The target is a DUF1667 domain-containing protein from an Erysipelotrichaceae bacterium.

Target sequence: MKELVCIVCPRGCLLRVDDDLNVTGAFCPRGKQYAIREITNPVRDIASSIRVNNRPFTLASVKTSKPVPKDKIFDVMDEIAKLSVDAPTTIGQVVKQNVLGLSIDIIITKKIDLY

Starting binder sequence: GDEDEDEKYEKIIEKLPRLILRGLRKKDSEDKIIEKVENAFKKYKLSSLLILLKENIKHMIQMYQRFYSSYDSEFLYIMATHQLRLMFRDIRRQ

In silico complex, binder last:
């Protein structure tokens, strides 16, 4: 029996998951789905910042296009740390395609003008 | 010298994620969270560095307001710490 707190909504239901993946304590179906995913295949969206090569003291925000397997998070973060981009940028622009072969892209979340 | 400056950076990198995430838990406005960030930078005598980073930190807070209800606090702390470390590294390399 594993216990976790549901974070899908503000209720914060205490969820219990047995070895057969039966979930109790969920107020709604999203809590059950959350518990099963968290036990069997935990994934996370990643947000970070990268250097803008042609603007001093300027950083661009990025995120992953899909949630990353939890055991790959630090590897993906290390790859993001190597990235940079040139202004101008647009929201949704892909900076790195298929990071680490995961079929996950790193995309821009901040519009940056050249000046 | 350089060791003194690195110590200040490490202290604020440790403190800022906690300040930001506490503010998000309390549902503080972006402005209120930024005021706490400004006070932290002032405390460590890094106000000039904040001038350079403020817009990036504001955008970070805006993104975390979108994420806060989706992920556990431990992950959000790790992600915020990572993002701040990259900001400080890349600004210092300019």
């Amino acid at each position: 029996m594993k216990e976790l707190v549901c974070i899908v909504c503000p209720r914060g239901c205490l969820l219990r998951v047995d070895d057969d993946l039966n979930v109790t304590g969920a107020f709604c179906p999203r809590g059950k789905q959350y518990a099963i995913r968290e036990i069997t295949n935990p994934v996370r969206d990643i947000a970070s910042s990268i250097r803008v090569n042609n603007r001093p003291f300027t950083l661009a925000s990025v995120k992953t296009s899909k949630p990353v397997p939890k055991d790959k998070i630090f590897d993906v973060m290390d790859e993001i740390a190597k990235l940079s981009v040139d202004a101008p940028t647009t929201i949704g622009q892909v900076v790195k395609q298929n990071v680490l072969g995961l079929s996950i892209d790193i995309i821009i979340t901040k519009k940056i003008d050249l000046y | 010298g350089d060791e003194d400056e690195d110590e200040k950076y490490e202290k604020i990198i440790e403190k800022l994620p906690r300040l930001i995430l506490r503010g998000l838990r309390k549902k503080d406005s972006e402005d209120k969270i930024i005021e706490k960030v400004e006070n932290a930078f002032k405390k460590y005598k890094l106000s000039s560095l904040l001038i350079l980073l403020k817009e990036n930190i504001k955008h970070m807070i805006q993104m975390y307001q979108r994420f806060y209800s989706s992920y556990d606090s431990e992950f959000l702390y790790i992600m915020a710490t990572h993002q701040l470390r990259l900001m400080f590294r890349d600004i210092r390399r300019q």

Nothing here is measured: every structure and every effect on binding is a model's prediction.

In the binder's fourth helix, Met79 rests against target Ile46 and Met77, and Met87 against target Leu59. How would you rate Met79→Val with Met87→Leu for predicted binding?

Result: Harmful, most likely. No reliable complex emerges. Shorter, branched side chains may lack methionine's reach, though either swap could be responsible.

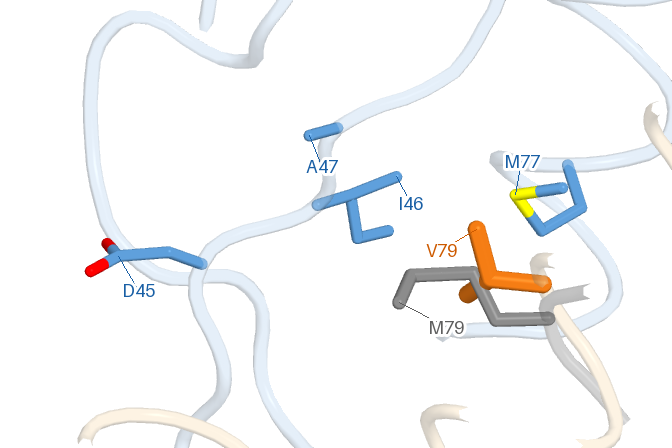
Met79→Val near target Ile46 and Met77, with the old side chain gray, the new one orange and target residues blue. The close-ups each come from a single predicted structure, whose polar contacts are dashed; a bond that most other predictions lack is treated as absent in the text.

Binder Ile91, late in that helix, touches target Phe57 and Leu59. Following Ile91→Tyr, how does predicted binding compare with the best design so far?

Result: It is worse, and the binder's placement becomes uncertain. A large ring with a hydroxyl may fit this nonpolar patch poorly.

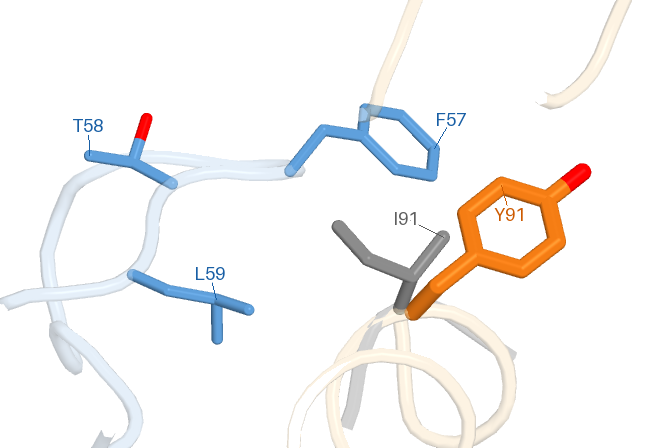
Ile91→Tyr, overlaid on the earlier pose, beside target Phe57 and Leu59.

In the binder's third helix, Glu55 grazes target Lys110, while Asn56 hydrogen-bonds to that lysine and contacts target Leu59. With Glu55→Arg and Asn56→Asp, is the binder predicted to hold on any differently?

Result: Yes, it loses hold, with no dependable pose. Arginine may repel Lys110, but the swaps are not separated here.

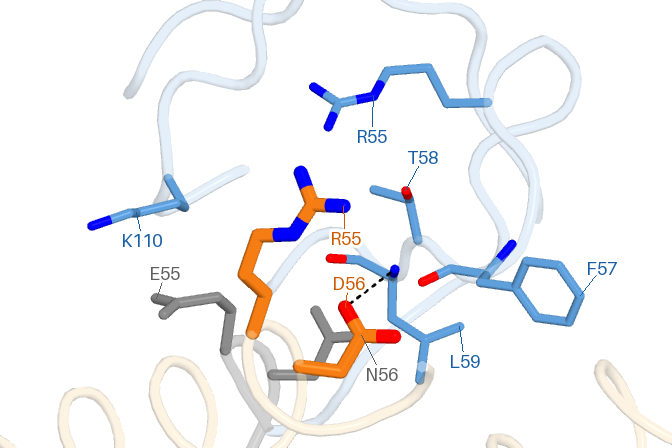
Glu55→Arg and Asn56→Asp near target Leu59 and Lys110.

Binder Asp90, in the fourth helix, lies against target Arg51 and Leu59. Would Asp90→Glu make predicted binding worse or better?

Result: Far better, and this variant becomes the best design so far. Glu90 touches the same residues, so the contacts alone do not explain the gain. Its extra methylene may bring the negative charge closer to Arg51.

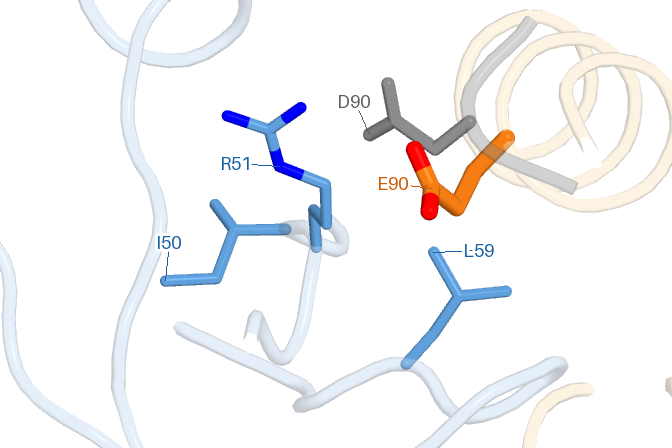
Asp90→Glu beside target Arg51 and Leu59.

Binder His82, also in the fourth helix, hydrogen-bonds to target Ser48 and leans on target Met77. How would you rate His82→Phe for predicted binding?

Result: Very harmful, most likely. The model cannot settle on a pose. Phenylalanine keeps a ring but has no nitrogen to bond with Ser48, a plausible cause.

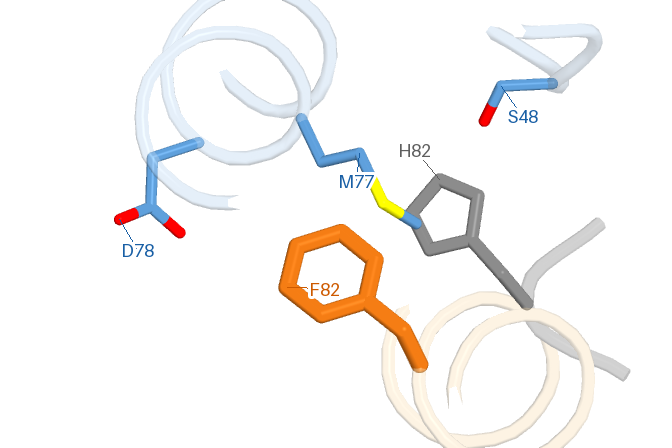
His82→Phe near target Ser48 and Met77.

Binder Met79 now nestles among target Ile46, Ala47 and Met77. Following Met79→Phe, how does predicted binding compare with the best design so far?

Result: It is far worse, with no trustworthy docking. A rigid ring probably cannot follow a space that suits a slim, flexible chain.

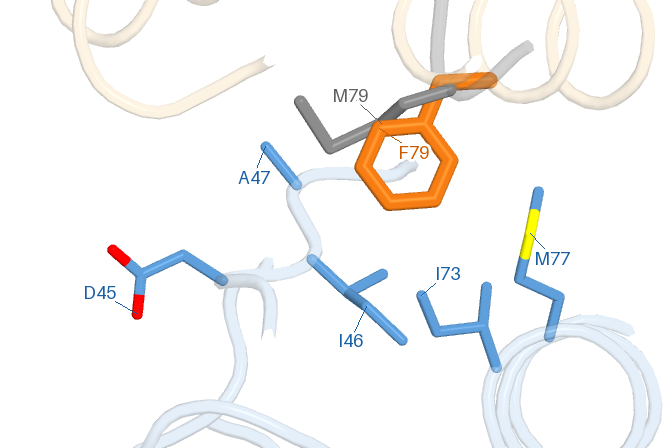
Met79→Phe among target Ile46, Ala47 and Met77.

With His82→Trp, replacing the binder's partner for target Ser48 and Met77, is the binder predicted to hold on any differently?

Result: Yes, it loses hold. Trp82 meets target Phe74, Met77 and Asp78 but makes no bond to Ser48. The binder shifts, gaining contacts with target Lys70 while its Met63 leaves target Thr109 and its Tyr71 leaves target Arg44. Histidine's compact, polar ring seems to fit best.

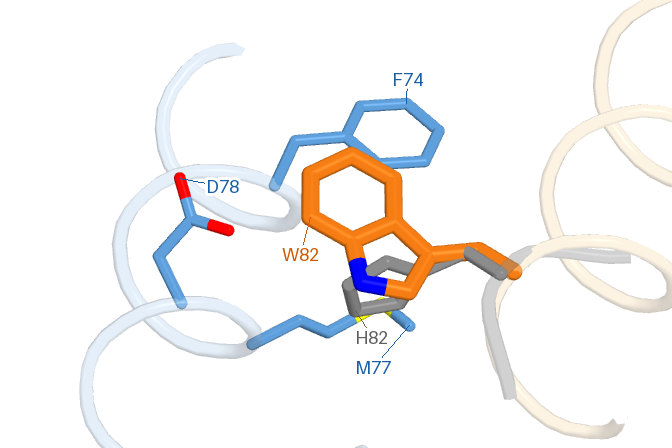
His82→Trp beside target Phe74, Met77 and Asp78, with the old binder overlaid on the new pose.

Binder Leu52, in the third helix, sits against target Phe57. Would Leu52→Lys make predicted binding worse or better?

Result: Neither, so Leu52 stays. Lys52 still touches Phe57, and binder His59 gains a hydrogen bond to target Ser61. Lysine's hydrocarbon stem can probably stand in for leucine.

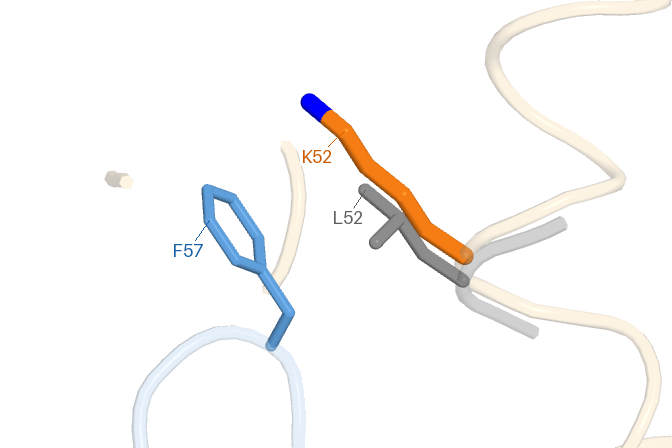
Leu52→Lys beside target Phe57.

Binder Glu55 brushes target Lys110, and binder Ile91 contacts target Phe57. How would you rate Glu55→Lys with Ile91→Leu for predicted binding?

Result: Very harmful, most likely. No convincing complex forms. Positive charge near Lys110 is again a suspect, but leucine's different branching could also spoil the fit against Phe57.

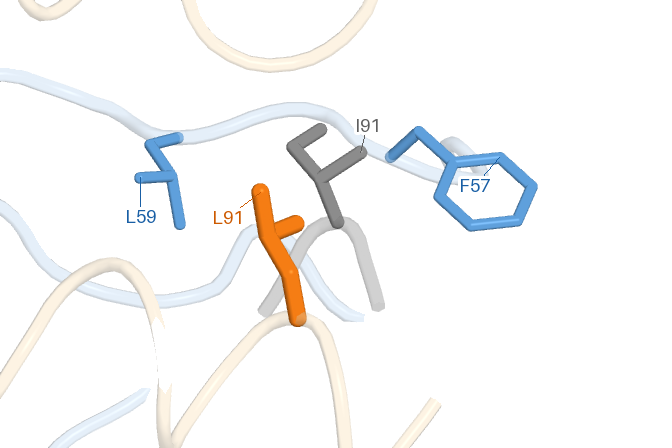
Ile91→Leu near target Phe57 and Leu59.

Binder Asn56 contacts target Leu59 and bonds to Lys110, while binder Leu86, in the fourth helix, touches Ala81 on a target helix. Following Asn56→Ile and Leu86→Phe, how does predicted binding compare with the best design so far?

Result: It is far worse, and the pose is left in doubt. Isoleucine's side chain cannot hydrogen-bond, and phenylalanine may crowd Ala81. Either could account for the drop.

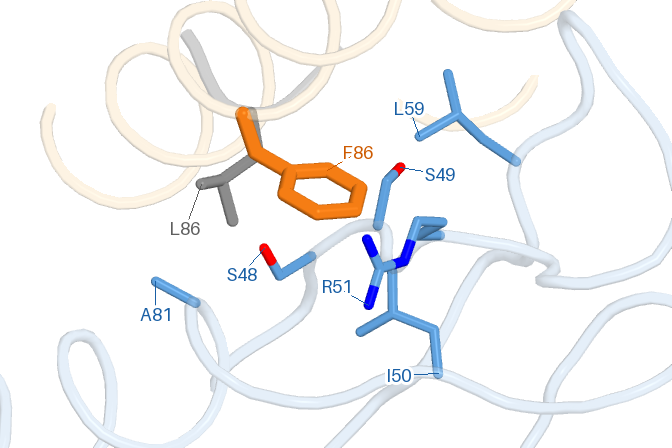
Leu86→Phe, overlaid on the earlier pose, near target Ser49, Ile50 and Ala81.

In the binder's fourth helix, Phe75 covers target Arg44 and Ile73, and Met79 meets target Ile46, Ala47 and Met77. With Phe75→Leu and Met79→Leu, is the binder predicted to hold on any differently?

Result: Yes, it loses much of its hold. Leu75 touches target Lys70 instead, Leu79 moves to Ile73, and the third helix rearranges its contacts, letting go of target Thr109 and easing away from Lys110. Together, the leucines apparently fail to fill the original space.

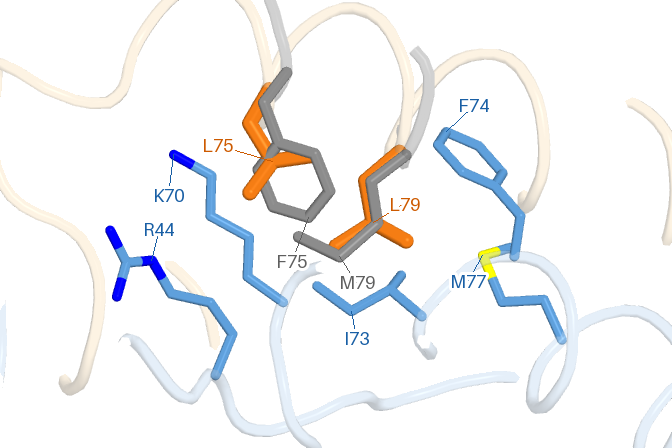
Phe75→Leu and Met79→Leu near target Lys70, Ile73 and Met77, with the old binder overlaid on the new pose.

Binder Asn56 still meets target Leu59 and Lys110, and binder Leu86 target Ala81. Would Asn56→Ala with Leu86→Phe make predicted binding worse or better?

Result: Far worse. Ala56 only skims target Ser49 and Ser61, and the Lys110 bond is gone. Phe86 reaches target Ser49 and Ile50 as well as Ala81, yet binder His59 and Met63 lose contact with target Lys110 and Thr109. Both Phe86 variants also remove the polar group at position 56, so the cause stays ambiguous.

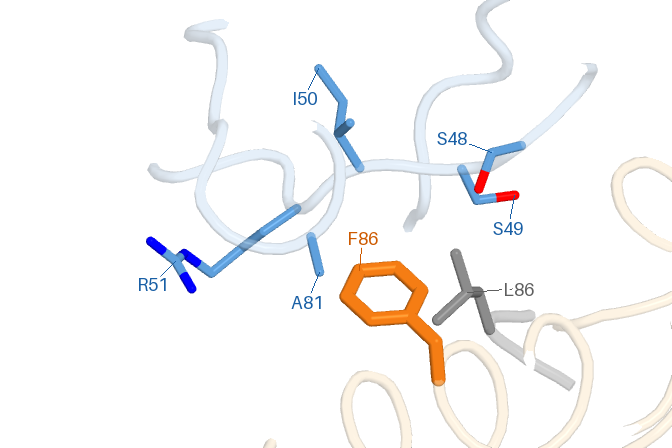
Leu86→Phe beside target Ser49, Ile50 and Ala81.

Binder Ser70, in the loop between the third and fourth helices, grazes target Ile7, while binder Asn56 hydrogen-bonds to target Lys110. How would you rate Asn56→Asp with Ser70→Gln for predicted binding?

Result: Beneficial, most likely, and both swaps join Glu90 in the best design so far. Asp56 keeps its Leu59 contact and forms a salt bridge with Lys110, while Gln70 stays marginal. The charge pair is a plausible reason, though neither swap is tested alone. If so, the earlier loss with Asp56 may reflect its Arg55 neighbour.

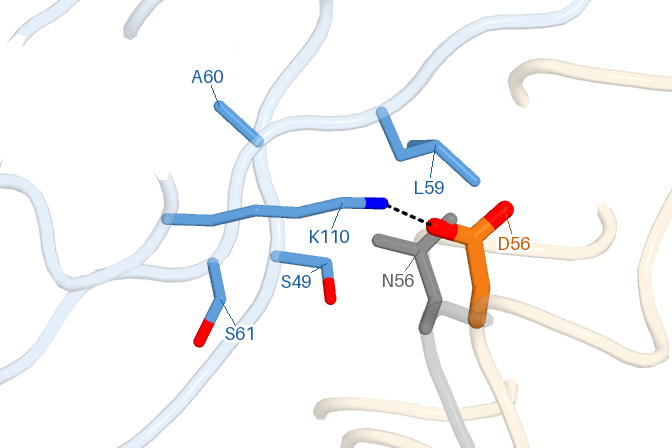
Asn56→Asp beside target Leu59 and Lys110.

Binder Phe75 lies over target Arg44 and Ile73. Binder Gln83, in the same helix, touches Ser48 and hydrogen-bonds to Ser49 on a target strand. Following Phe75→Leu and Gln83→Asn, how does predicted binding compare with the best design so far?

Result: It is far worse, without a credible pose. Asparagine may fall short of Ser49, and leucine covers less surface than phenylalanine. Their separate effects are unknown.

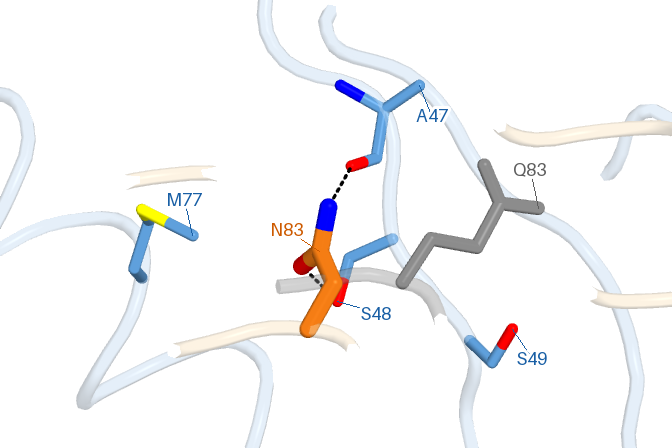
Gln83→Asn near target Ser48 and Ser49.

Binder Met79 contacts target Ile46, Ala47 and Met77, and binder His82 contacts target Ser48 and Met77. With Met79→Phe and His82→Phe together, is the binder predicted to hold on any differently?

Result: Yes, it loses hold badly and cannot be placed reliably. Each swap alone was already very harmful in the predictions, and pairing them brings no rescue.

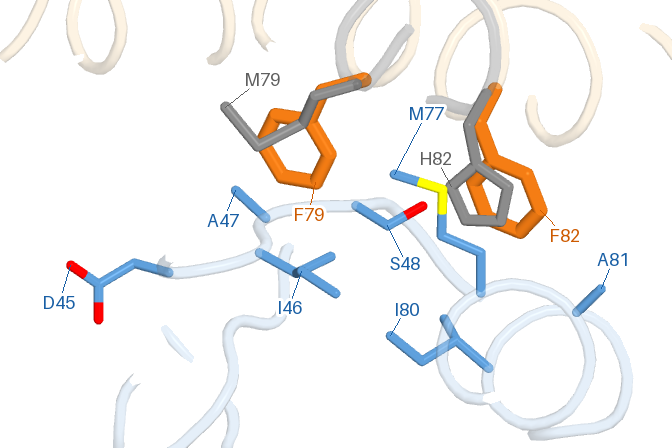
Met79→Phe and His82→Phe, overlaid on the earlier pose, near target Ile46, Ser48 and Met77.

Binder Tyr71, in the loop before the fourth helix, touches target Arg44 and hydrogen-bonds to the side chain and backbone of target Asp45. Binder Gln83 bonds to target Ser49. Would Tyr71→Leu with Gln83→His make predicted binding worse or better?

Result: Far worse, with no clear binding pose. Leucine cannot reproduce tyrosine's hydrogen bonding, and histidine may misalign with Ser49. Either change could be to blame.

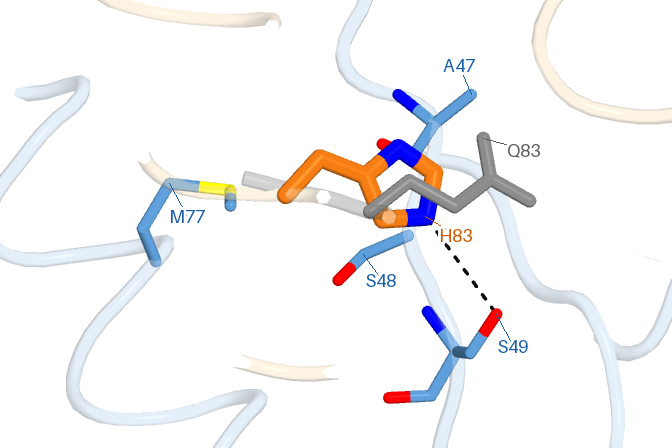
Gln83→His near target Ser48 and Ser49.

The best design overall carries Asn56→Asp, Ser70→Gln and Asp90→Glu. Its predicted binding is far better than the starting binder's, and its interface is modelled with confidence.

Final binder sequence: GDEDEDEKYEKIIEKLPRLILRGLRKKDSEDKIIEKVENAFKKYKLSSLLILLKEDIKHMIQMYQRFYSQYDSEFLYIMATHQLRLMFREIRRQ

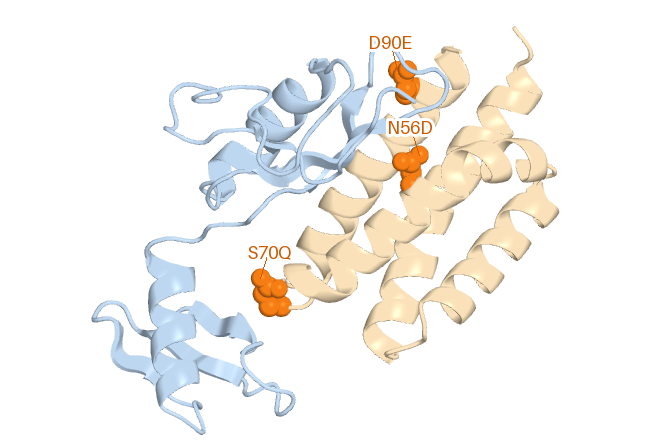
The whole final complex, with the target pale blue, the binder pale orange and side chains that differ from the start as orange spheres.

For this target, the predictions favor acidic side chains facing its basic ones. Binder Glu90, the clearest single gain, forms a salt bridge with target Arg51 in the final model. Binder Asp56 pairs with target Lys110, and the unchanged Asp72 with target Arg44.

Along the fourth helix, they favor flexible Met79 against target Ile46, Ala47 and Met77, compact, polar His82 at target Ser48, and aliphatic Ile91 against target Phe57. Larger or more rigid rings are best avoided at all three. Binder Tyr71 and Gln83 for hydrogen bonding, and Phe75, Leu86 and Met87 for nonpolar packing, also look worth keeping, though they are only changed in pairs. The same caveat applies to avoiding positive charge at binder position 55 and nonpolar side chains at 56. Position 52 appears more forgiving, accepting leucine or lysine beside target Phe57.